The target is a ribbon-helix-helix domain-containing protein from Exiguobacterium, possibly represented here by a single domain.

Target sequence: MKKGGDAVNKRVHIYLPENVVEEIDNLSEEFGINRSNLIEKACLQYIENETKESVKDSIVADLTKALDNALDPKIERLAKLLSKGAIFSGVAQNLLIEYLDEATTFDVLSSYTKARVKAVDDLKKPFETVMGGGLK

Starting minibinder, 83 residues: DFLDEAKEIFEEAIAAVNDADPDDAIDIAIEAFDEVDEKLEDEVRRIADNGGSPEEKLQLILDLISLIPYANELIATAIKKSQ

Structure prediction before any mutation:
Amino acid sequence: MKKGGDAVNKRVHIYLPENVVEEIDNLSEEFGINRSNLIEKACLQYIENETKESVKDSIVADLTKALDNALDPKIERLAKLLSKGAIFSGVAQNLLIEYLDEATTFDVLSSYTKARVKAVDDLKKPFETVMGGGLK
Amino acid sequence: DFLDEAKEIFEEAIAAVNDADPDDAIDIAIEAFDEVDEKLEDEVRRIADNGGSPEEKLQLILDLISLIPYANELIATAIKKSQ
Repeated sequence: MKKGGDAVNKRVHIYLPENVVEEIDNLSEEFGINRSNLIEKACLQYIENETKESVKDSIVADLTKALDNALDPKIERLAKLLSKGAIFSGVAQNLLIEYLDEATTFDVLSSYTKARVKAVDDLKKPFETVMGGGLK
Repeated sequence: DFLDEAKEIFEEAIAAVNDADPDDAIDIAIEAFDEVDEKLEDEVRRIADNGGSPEEKLQLILDLISLIPYANELIATAIKKSQ
């Protein structure tokens, strides 16, 4: 008929609350379409939304569950391990740089603490910043 | 002494990772790094308490550099085991 091809209209009798019919008629007048076309549009929209929403929600839920079960805990532990390795190597690098700059005068406790803080902070920076400052 | 202790921790962790279930491998490696970090902090405090001689400072740096291959092997072993 208007959209969806050559469908034949069937006469249907329905009962709606009087206030709902009143709102439909107000909208029909405002939009300049007849009552039947407004009701058809609303029904098609509801059918489309329920079909898409139901299937989409189920698929998203299944995928989310699979990702959470398989990836999030393992990714978190892997990131922690890589961070431990990067900090360990960063401490060695930063202490060596300080030693070369200061010869033998650095305060080992203060320098270790600063080197560790810097190594941790470097993990939080974008790779480009670390390449310019820490990685050679 | 610090170097020997840290090497032993890493070597024992590598062996433990190889014997572990895949789901435990990364946690074993993390625990080993935490243990080495504790020993490293103790060594830093010992050097500071003893006056922080230039020779001890340099030796600590050389020890840390020599440990990097052990740390890297533990990480690689844990990742491979966990797959």

The site is largely helical and runs from Lys74 to Arg116 of the target, with Thr104, Phe106 and Asp107 in a loop. Every structure and outcome here is computed, and none is measured. The starting binder cannot be placed on the target with confidence. Each mutant is made from, and compared with, the best design so far, called the incumbent.

## Mutant 1: F10S+D37Q+L64M

The binder bearing F10S+D37Q+L64M is predicted to stick to the target better than the starting design, and becomes the incumbent. Its Met64, in helix 3, lies against the target's Phe88, Val91 and Ala92, a nonpolar patch that plausibly suits a flexible, greasy side chain. Gln37, in binder helix 2, grazes the target's Tyr112 and Arg116, while Ser10, in helix 1, makes no lasting contact. Methionine has the clearest role, but the three mutations share the credit.

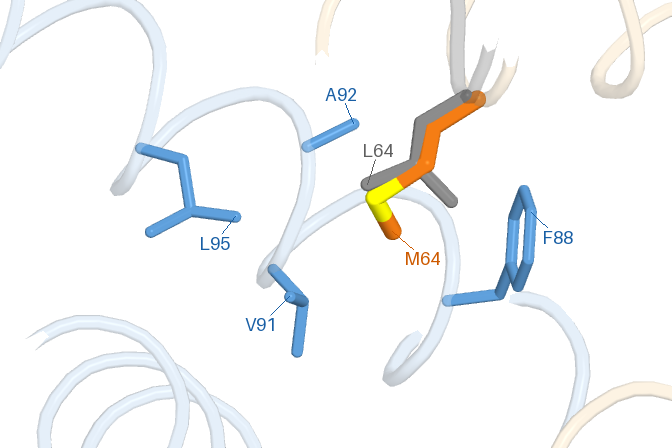
L64M is shown with the old side chain in gray, the new one in orange, and the target's Phe88, Val91, Ala92 and Leu95 in blue. Each close-up shows one of several predicted models, with close polar atoms joined by dashes; the discussion ignores those that don't recur across predictions.

## Mutant 2: I47L

For this binder, I47L is expected to hinder binding, and the incumbent stays. Ile47 in binder helix 2 rests on the target's Val108, which leucine only brushes. Elsewhere, the binder's Pro54 trades packing on target Thr104 for a backbone hydrogen bond to target Tyr99. The two isomers are similarly hydrophobic, so the position of the branch seems to matter.

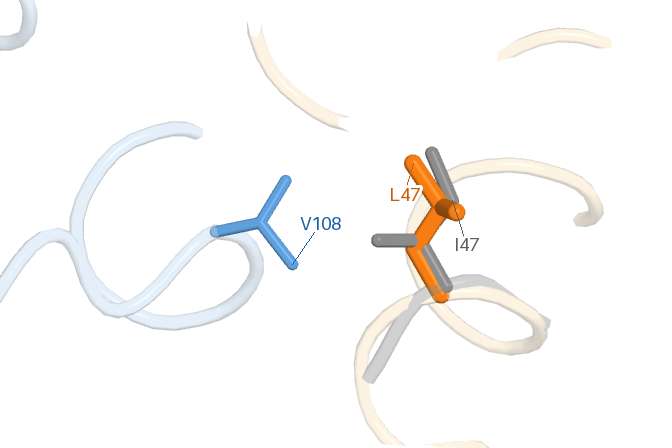
I47L is shown beside the target's Val108.

## Mutant 3: D23A+M64F+I79W

Carrying D23A+M64F+I79W, the binder forms a far weaker predicted interaction than the incumbent, with no reliable pose, and is set aside. In the incumbent, Asp23 skims target Arg77, Met64 covers the patch around target Phe88, and Ile79 meets target Leu78. Rigid rings at two packing positions may be hard to accommodate, though the lost charge could also contribute.

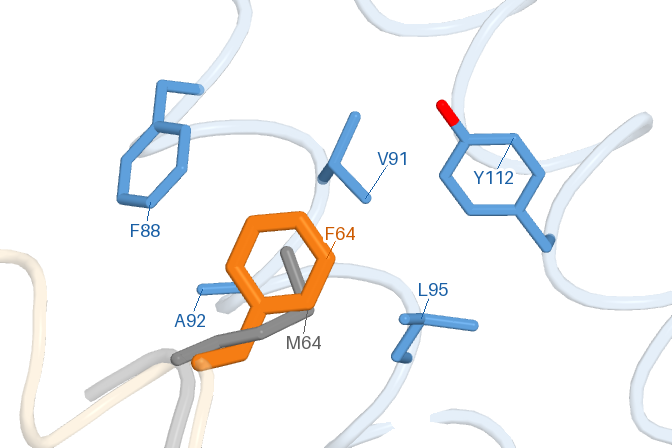
M64F is shown with the target's Phe88, Val91, Ala92, Leu95 and Tyr112.

## Mutant 4: F33G+D34E+I65S

F33G+D34E+I65S is predicted to bind far more loosely than the incumbent and is dropped. No dependable placement remains. The binder's Phe33 ordinarily covers the target's Leu81, Lys84 and Gly85, and glycine both removes that ring and tends to destabilize helices. D34E lengthens the acid that pairs with target Lys84, while I65S puts a polar group where isoleucine grazes target Ala92 and Leu96. Losing the ring is a likely but unproven cause.

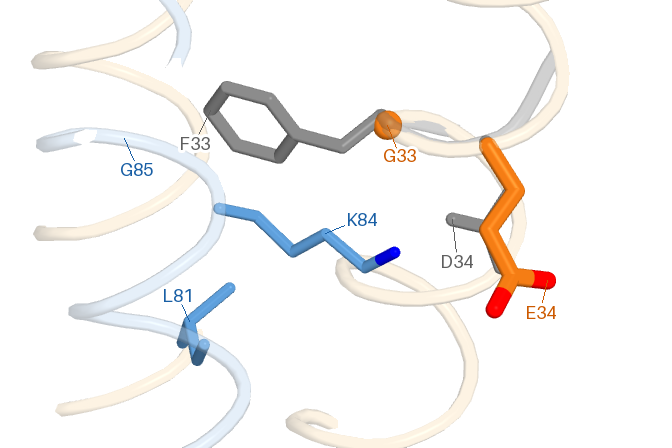
F33G+D34E is shown against the target's Leu81, Lys84 and Gly85.

## Mutant 5: G52N

With G52N, the binder is modelled to hold the target better than the incumbent, and takes its place. Gly52, in a binder loop, has no persistent contact. Asparagine packs against the target's Asp107 and hydrogen-bonds both to that residue and to the backbone of target Val108. The gain belongs to this one mutation, probably because a short amide suits the polar groups exposed around the target's loop.

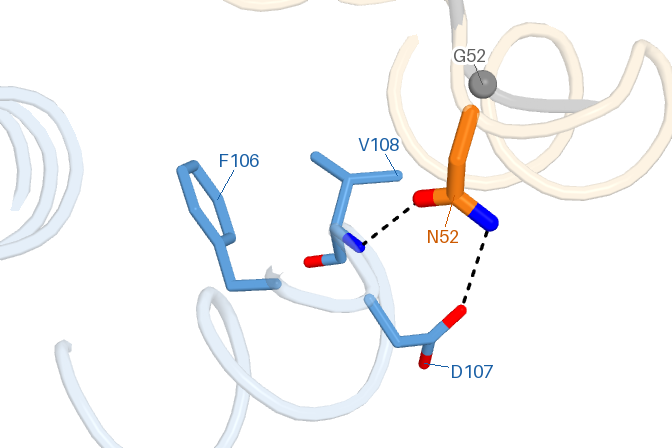
G52N is shown next to the target's Phe106, Asp107 and Val108.

## Mutant 6: F33L+I61E

F33L+I61E greatly hinders predicted binding, leaves the pose uncertain and is not kept. Leucine offers less surface than the binder's Phe33 over target Leu81, Lys84 and Gly85. Ile61, in binder helix 3, nestles against target Leu95, Leu96 and Tyr99, where a glutamate would have to shed water with no countercharge among those neighbors. Either mutation could be costly.

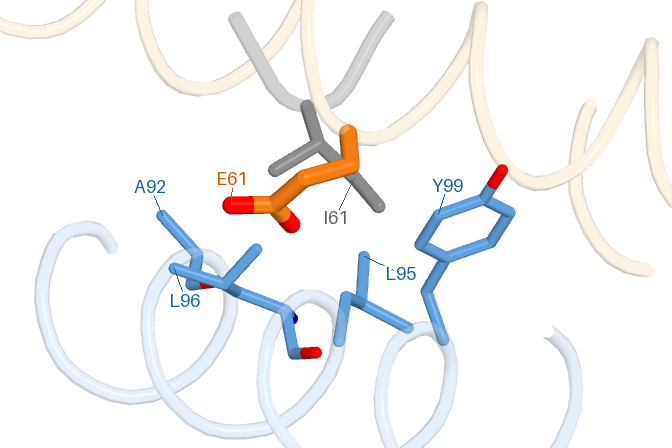
I61E is shown among the target's Ala92, Leu95, Leu96 and Tyr99.

## Mutant 7: E41V+L58V

Carrying E41V+L58V, the binder has a much weaker computed interaction than the incumbent and no settled pose, so neither mutation is retained. The binder's Glu41 both leans on and hydrogen-bonds to target Tyr112, and its Leu58 lies on target Tyr99. Valine is shorter than either, cannot make that hydrogen bond and is less at home in a helix, so contacts with both tyrosines may suffer.

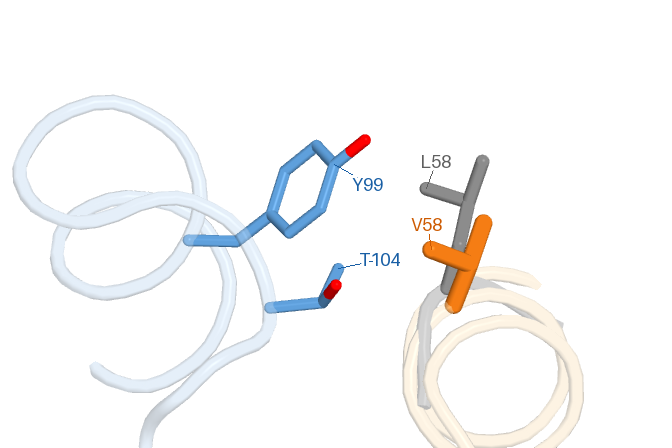
L58V is shown near the target's Tyr99 and Thr104.

## Mutant 8: D34S+E41R

D34S+E41R is probably looser than the incumbent, by prediction, and is passed over. The salt bridge from binder Asp34 to target Lys84 dwindles to a faint touch from serine. Arg41 finds no stable partner, whereas Glu41 hydrogen-bonds to target Tyr112. Helix 2 thus gives up two polar links, and the loss cannot be apportioned between them.

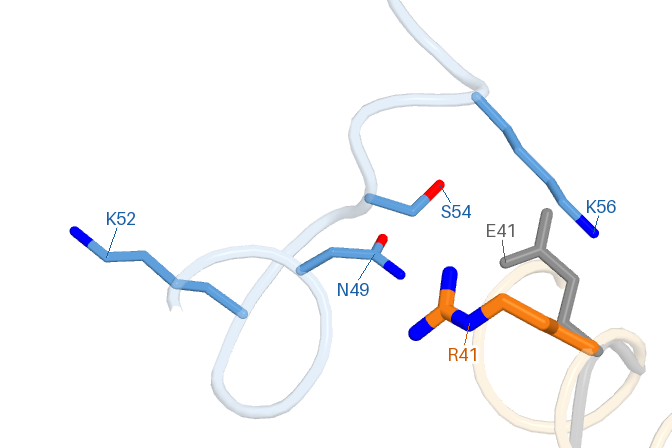
E41R is shown with the old binder laid onto the new pose, near the target's Asn49, Lys52, Ser54 and Lys56.

## Mutant 9: M64Y

The binder bearing M64Y is predicted to stick far worse than the incumbent, which stands. This single mutation is enough to leave the pose unresolved. The binder's methionine can bend to fit target Phe88, Val91 and Ala92, whereas tyrosine brings a rigid ring and a hydroxyl that needs a partner. With the earlier M64F mutant, this suggests that the patch tolerates aromatic side chains poorly.

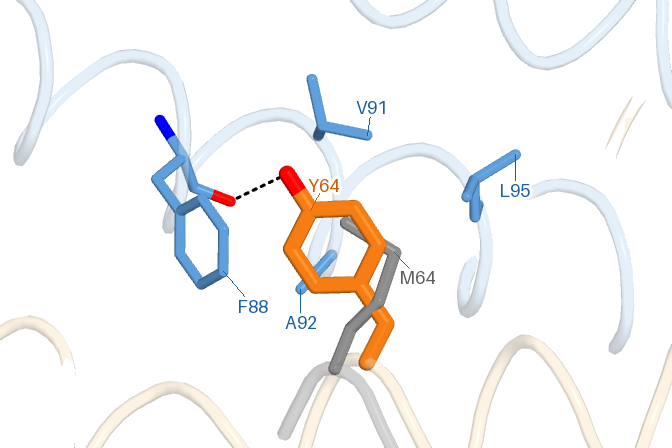
M64Y is shown facing the target's Phe88, Val91, Ala92 and Leu95.

## Mutant 10: A29G+L40F+L60Y

For this binder, A29G+L40F+L60Y is computed to impair binding severely, and it is discarded. Gly29 retains little of alanine's contact with target Leu81. Phe40 meets target Phe88 instead of leucine's partner, Tyr112. Tyr60 reaches target Leu95 and Tyr112, where Leu60 only grazes Val108, and the binder's Gln37 gains a hydrogen bond to target Arg116. The new contacts do not explain the decline, which may reflect crowding or a helix loosened by glycine.

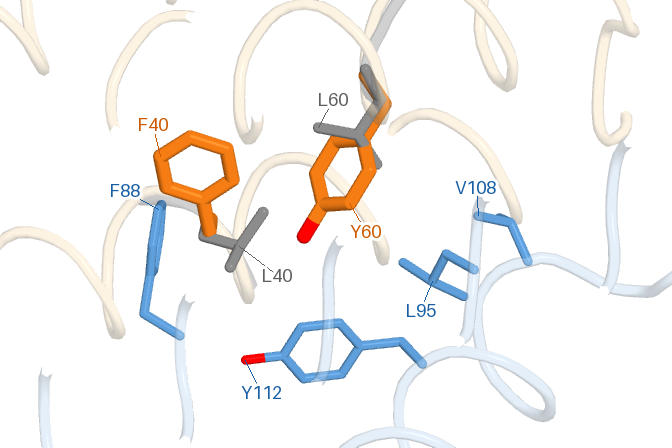
L40F+L60Y is shown with the target's Phe88, Leu95, Val108 and Tyr112.

## Mutant 11: V44F

Carrying V44F, the binder is expected to interact far more weakly than the incumbent, and valine stays. Val44 in binder helix 2 fits against the target's Val108, Leu109 and Tyr112; with phenylalanine there, no trustworthy pose emerges. Both side chains are hydrophobic, so the likeliest reading is that the ring is too large for the space.

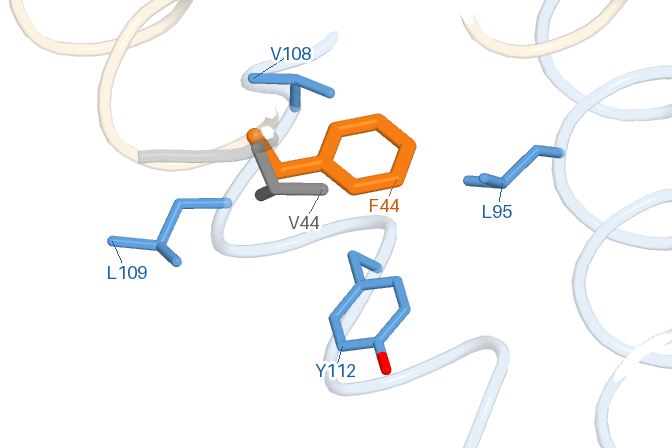
V44F is shown with the mutant laid onto the earlier design's pose, beside the target's Leu95, Val108, Leu109 and Tyr112.

## Mutant 12: D23E

D23E is probably indistinguishable from the incumbent in predicted binding, and is not adopted. Either acid, in binder helix 2, makes only glancing contact with target Arg77. Elsewhere, the binder's Leu40 picks up packing on target Phe88 without evident benefit. An extra methylene seems to matter little at this peripheral position when the charge is preserved.

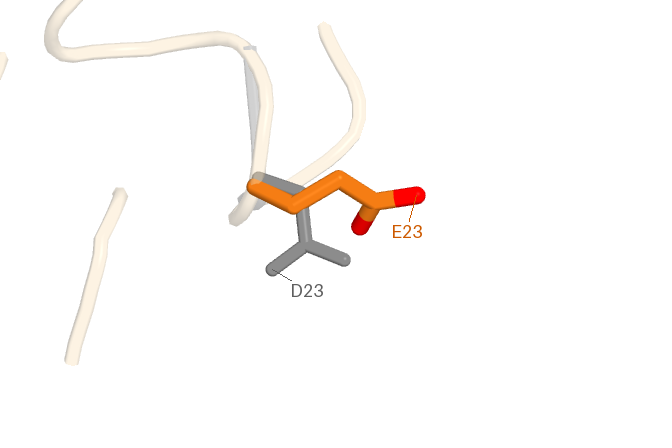
D23E is shown with no target residue close enough to be drawn.

## Mutant 13: P54E+K57F

The binder bearing P54E+K57F is predicted to stick far better than the incumbent, and replaces it. Both positions lie in binder helix 3. Where Pro54 rests on target Thr104, Glu54 hydrogen-bonds to target Tyr99 and lies against Tyr99 and Phe106. Lys57 hydrogen-bonds to the target backbone at Thr104 and Phe106 and packs on Phe106 and Val108. Phe57 gives up those bonds but fits among target Tyr99, Thr104, Phe106, Val108 and Ser111.

The binder's Asn52 loses its hydrogen bond to target Asp107 while gaining contact with Phe106, and its Ile30 now meets target Lys84. Burying a ring in a partly aromatic hollow plausibly outweighs the lost bonds, although the effect of Phe57 cannot be separated from that of Glu54.

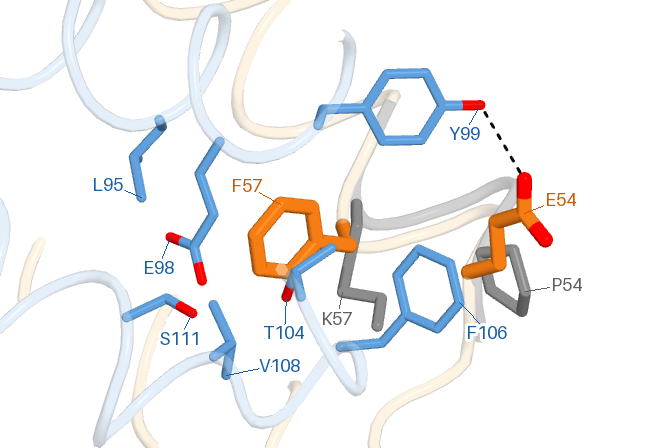
P54E+K57F is shown with the target's Tyr99, Thr104, Phe106, Val108 and Ser111.

## Mutant 14: A48V+M64F

A48V+M64F strongly hinders modelled binding and is rejected. Binder Ala48 grazes target Val108 and Leu109, and valine grazes only the latter. Phe64 keeps methionine's partners and adds target Leu95, but the binder's Glu41 loses its hydrogen bond to target Tyr112 and its Ile68 leaves target Ser89. The ring may fit only by displacing other contacts, in keeping with the earlier aromatic mutants at this position, though Val48 may share the blame.

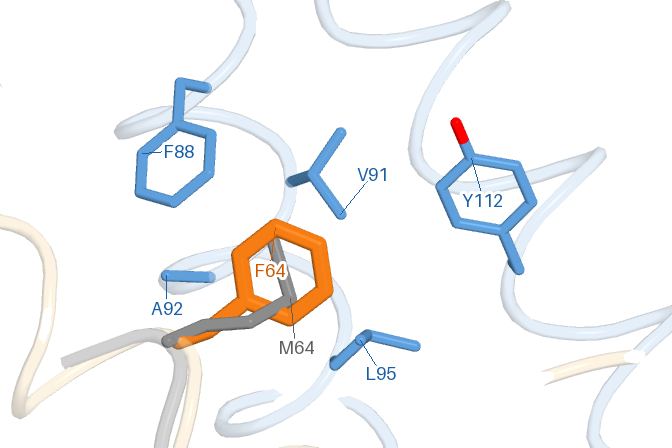
M64F is shown among the target's Phe88, Val91, Ala92, Leu95 and Tyr112.

## Mutant 15: F33Y+L60A+I79L

Carrying F33Y+L60A+I79L, the binder forms a far weaker computed interaction than the incumbent, which remains. Tyr33 still covers target Leu81, Lys84 and Gly85, and Leu79 still meets target Leu78. Ala60 loses only leucine's marginal touch on target Val108. These contacts do not account for so large a drop; a buried hydroxyl or a cavity within the binder is possible.

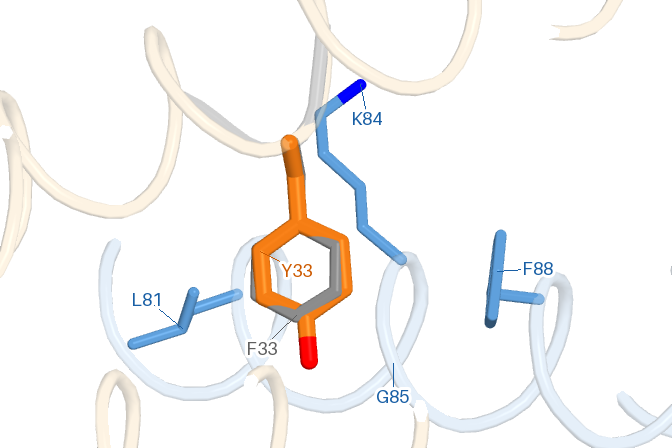
F33Y is shown over the target's Leu81, Lys84, Gly85 and Phe88.

## Mutant 16: D34N+L40K+L58K

D34N+L40K+L58K is predicted to be looser than the incumbent and goes no further. Asn34 reduces the salt bridge with target Lys84 to a hydrogen bond. Lys40 keeps leucine's contact with target Tyr112 and adds Phe88, and Lys58 stays on target Tyr99, but both bring charge to formerly nonpolar contacts.

Gln37 takes over from Glu41 as the binder's hydrogen-bond partner for target Tyr112. The binder's Met64 shifts from target Phe88 toward Leu95, and its Glu54 no longer packs on Tyr99. Weaker charge pairing and disturbed packing may both contribute.

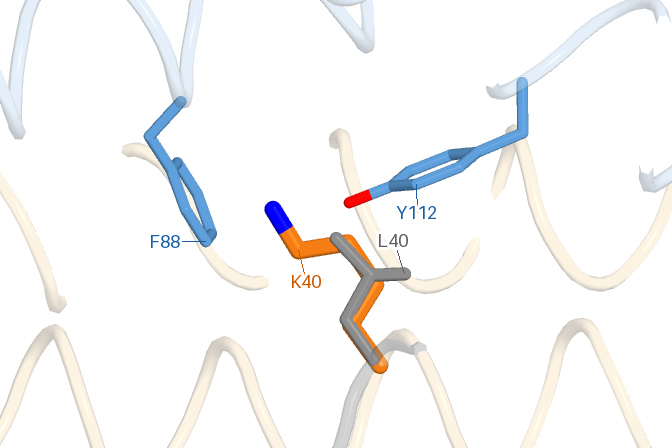
L40K is shown beside the target's Phe88 and Tyr112.

## Mutant 17: E41R+I61F+I68L

With E41R+I61F+I68L, the binder is expected to hold the target far worse than the incumbent, and is set aside. Arg41 scarcely reaches target Tyr112, which hydrogen-bonds to binder Gln37 instead. Of isoleucine's partners on the target, Phe61 keeps Leu96 but loses Leu95 and Tyr99, while Leu68 preserves contact with target Phe88 and Ser89. The binder's Phe57 gains target Leu95, and its Glu54 stops packing on Tyr99. The lost contacts make positions 41 and 61 the likelier causes.

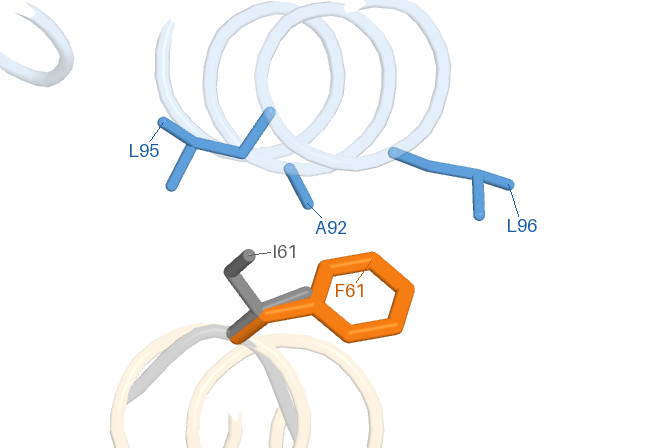
I61F is shown with the old binder laid onto the new pose, near the target's Ala92, Leu95 and Leu96.

## Mutant 18: A78V

For this binder, A78V is predicted to be about neutral, and alanine is kept. Valine in binder helix 3 turns a light touch on target Leu81 into real packing, and the backbone of binder Asp23 gains a hydrogen bond to target Arg77. However, the binder's Ile26 loses target Leu81 and its Ile79 loses target Leu78. The gains and losses appear to cancel.

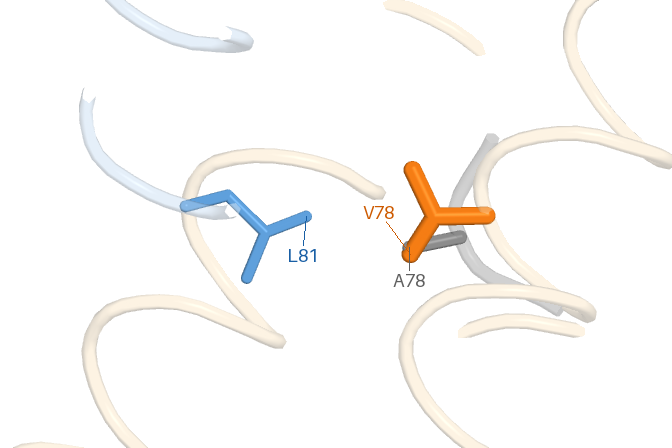
A78V is shown next to the target's Leu81.

## Mutant 19: I26Y+I79V+S82R

Carrying I26Y+I79V+S82R, the binder roughly matches the incumbent in computed binding and does not displace it. Tyr26 keeps isoleucine's contacts with target Arg77, Leu78 and Leu81, while the shorter Val79 slips back from Leu78. Arg82 packs against target Lys74, which serine merely brushes, but brings like charges together. The binder's Ile30 also loses target Lys84. This end of the interface seems accommodating, although opposing effects could be hidden.

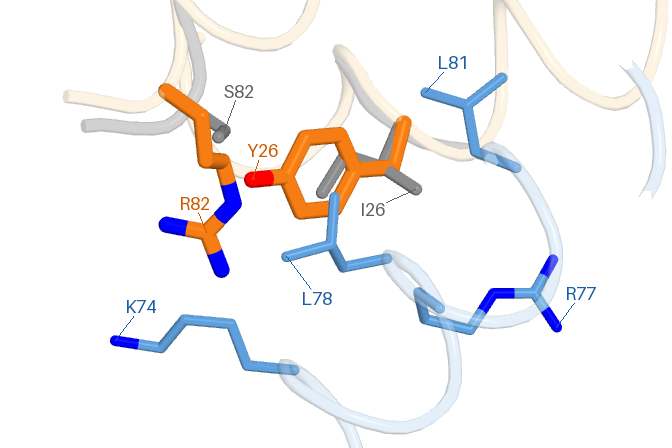
I26Y+S82R is shown with the target's Lys74, Arg77, Leu78 and Leu81.

## The final design and the target's preferences

The best design overall is mutant 13, which carries F10S+D37Q+G52N+P54E+K57F+L64M. It has a confidently modelled interface and is predicted to bind far better than the start.

Final binder sequence: DFLDEAKEISEEAIAAVNDADPDDAIDIAIEAFDEVQEKLEDEVRRIADNGNSEEEFLQLILDMISLIPYANELIATAIKKSQ

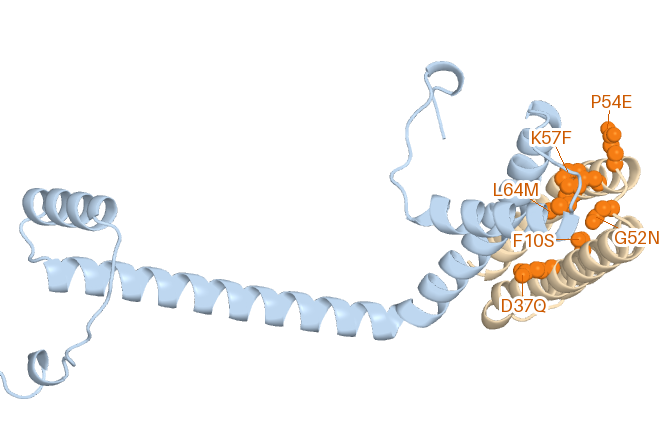
The whole final complex is shown with the target in pale blue, the binder in pale orange, and side chains that differ from the start as orange spheres.

The predictions favor a closely fitted nonpolar face on binder helices 2 and 3. Single mutants argue for compact Val44 against target Val108, Leu109 and Tyr112, for Ile47 on Val108, and for flexible Met64 over Phe88, Val91 and Ala92. Combined mutants support, less directly, Phe33 over target Leu81, Lys84 and Gly85, Ile61 against Leu95, Leu96 and Tyr99, and leucines at binder positions 40 and 58. Around the target's loop, the favored set is a short amide at binder position 52, glutamate at 54 to bond with target Tyr99, and phenylalanine at 57 to fill the hollow beside it.

Polar links complete the modelled interface. The binder's Asp34 pairs with target Lys84, and its Glu41 and Gln37 hydrogen-bond to target Tyr112 and Arg116, respectively. In the final model, binder Asp23 and Asp27 also form salt bridges with target Lys74 and Arg77, at the end where substitutions seem best tolerated.

The predictions disfavor rings at binder positions 44 and 64 and leucine at 47. With less certainty, they also disfavor glycine in helix 2, charges at nonpolar contacts, and loss of the acids at 34 and 41. Added bulk is favored only where the target appears to have room for it.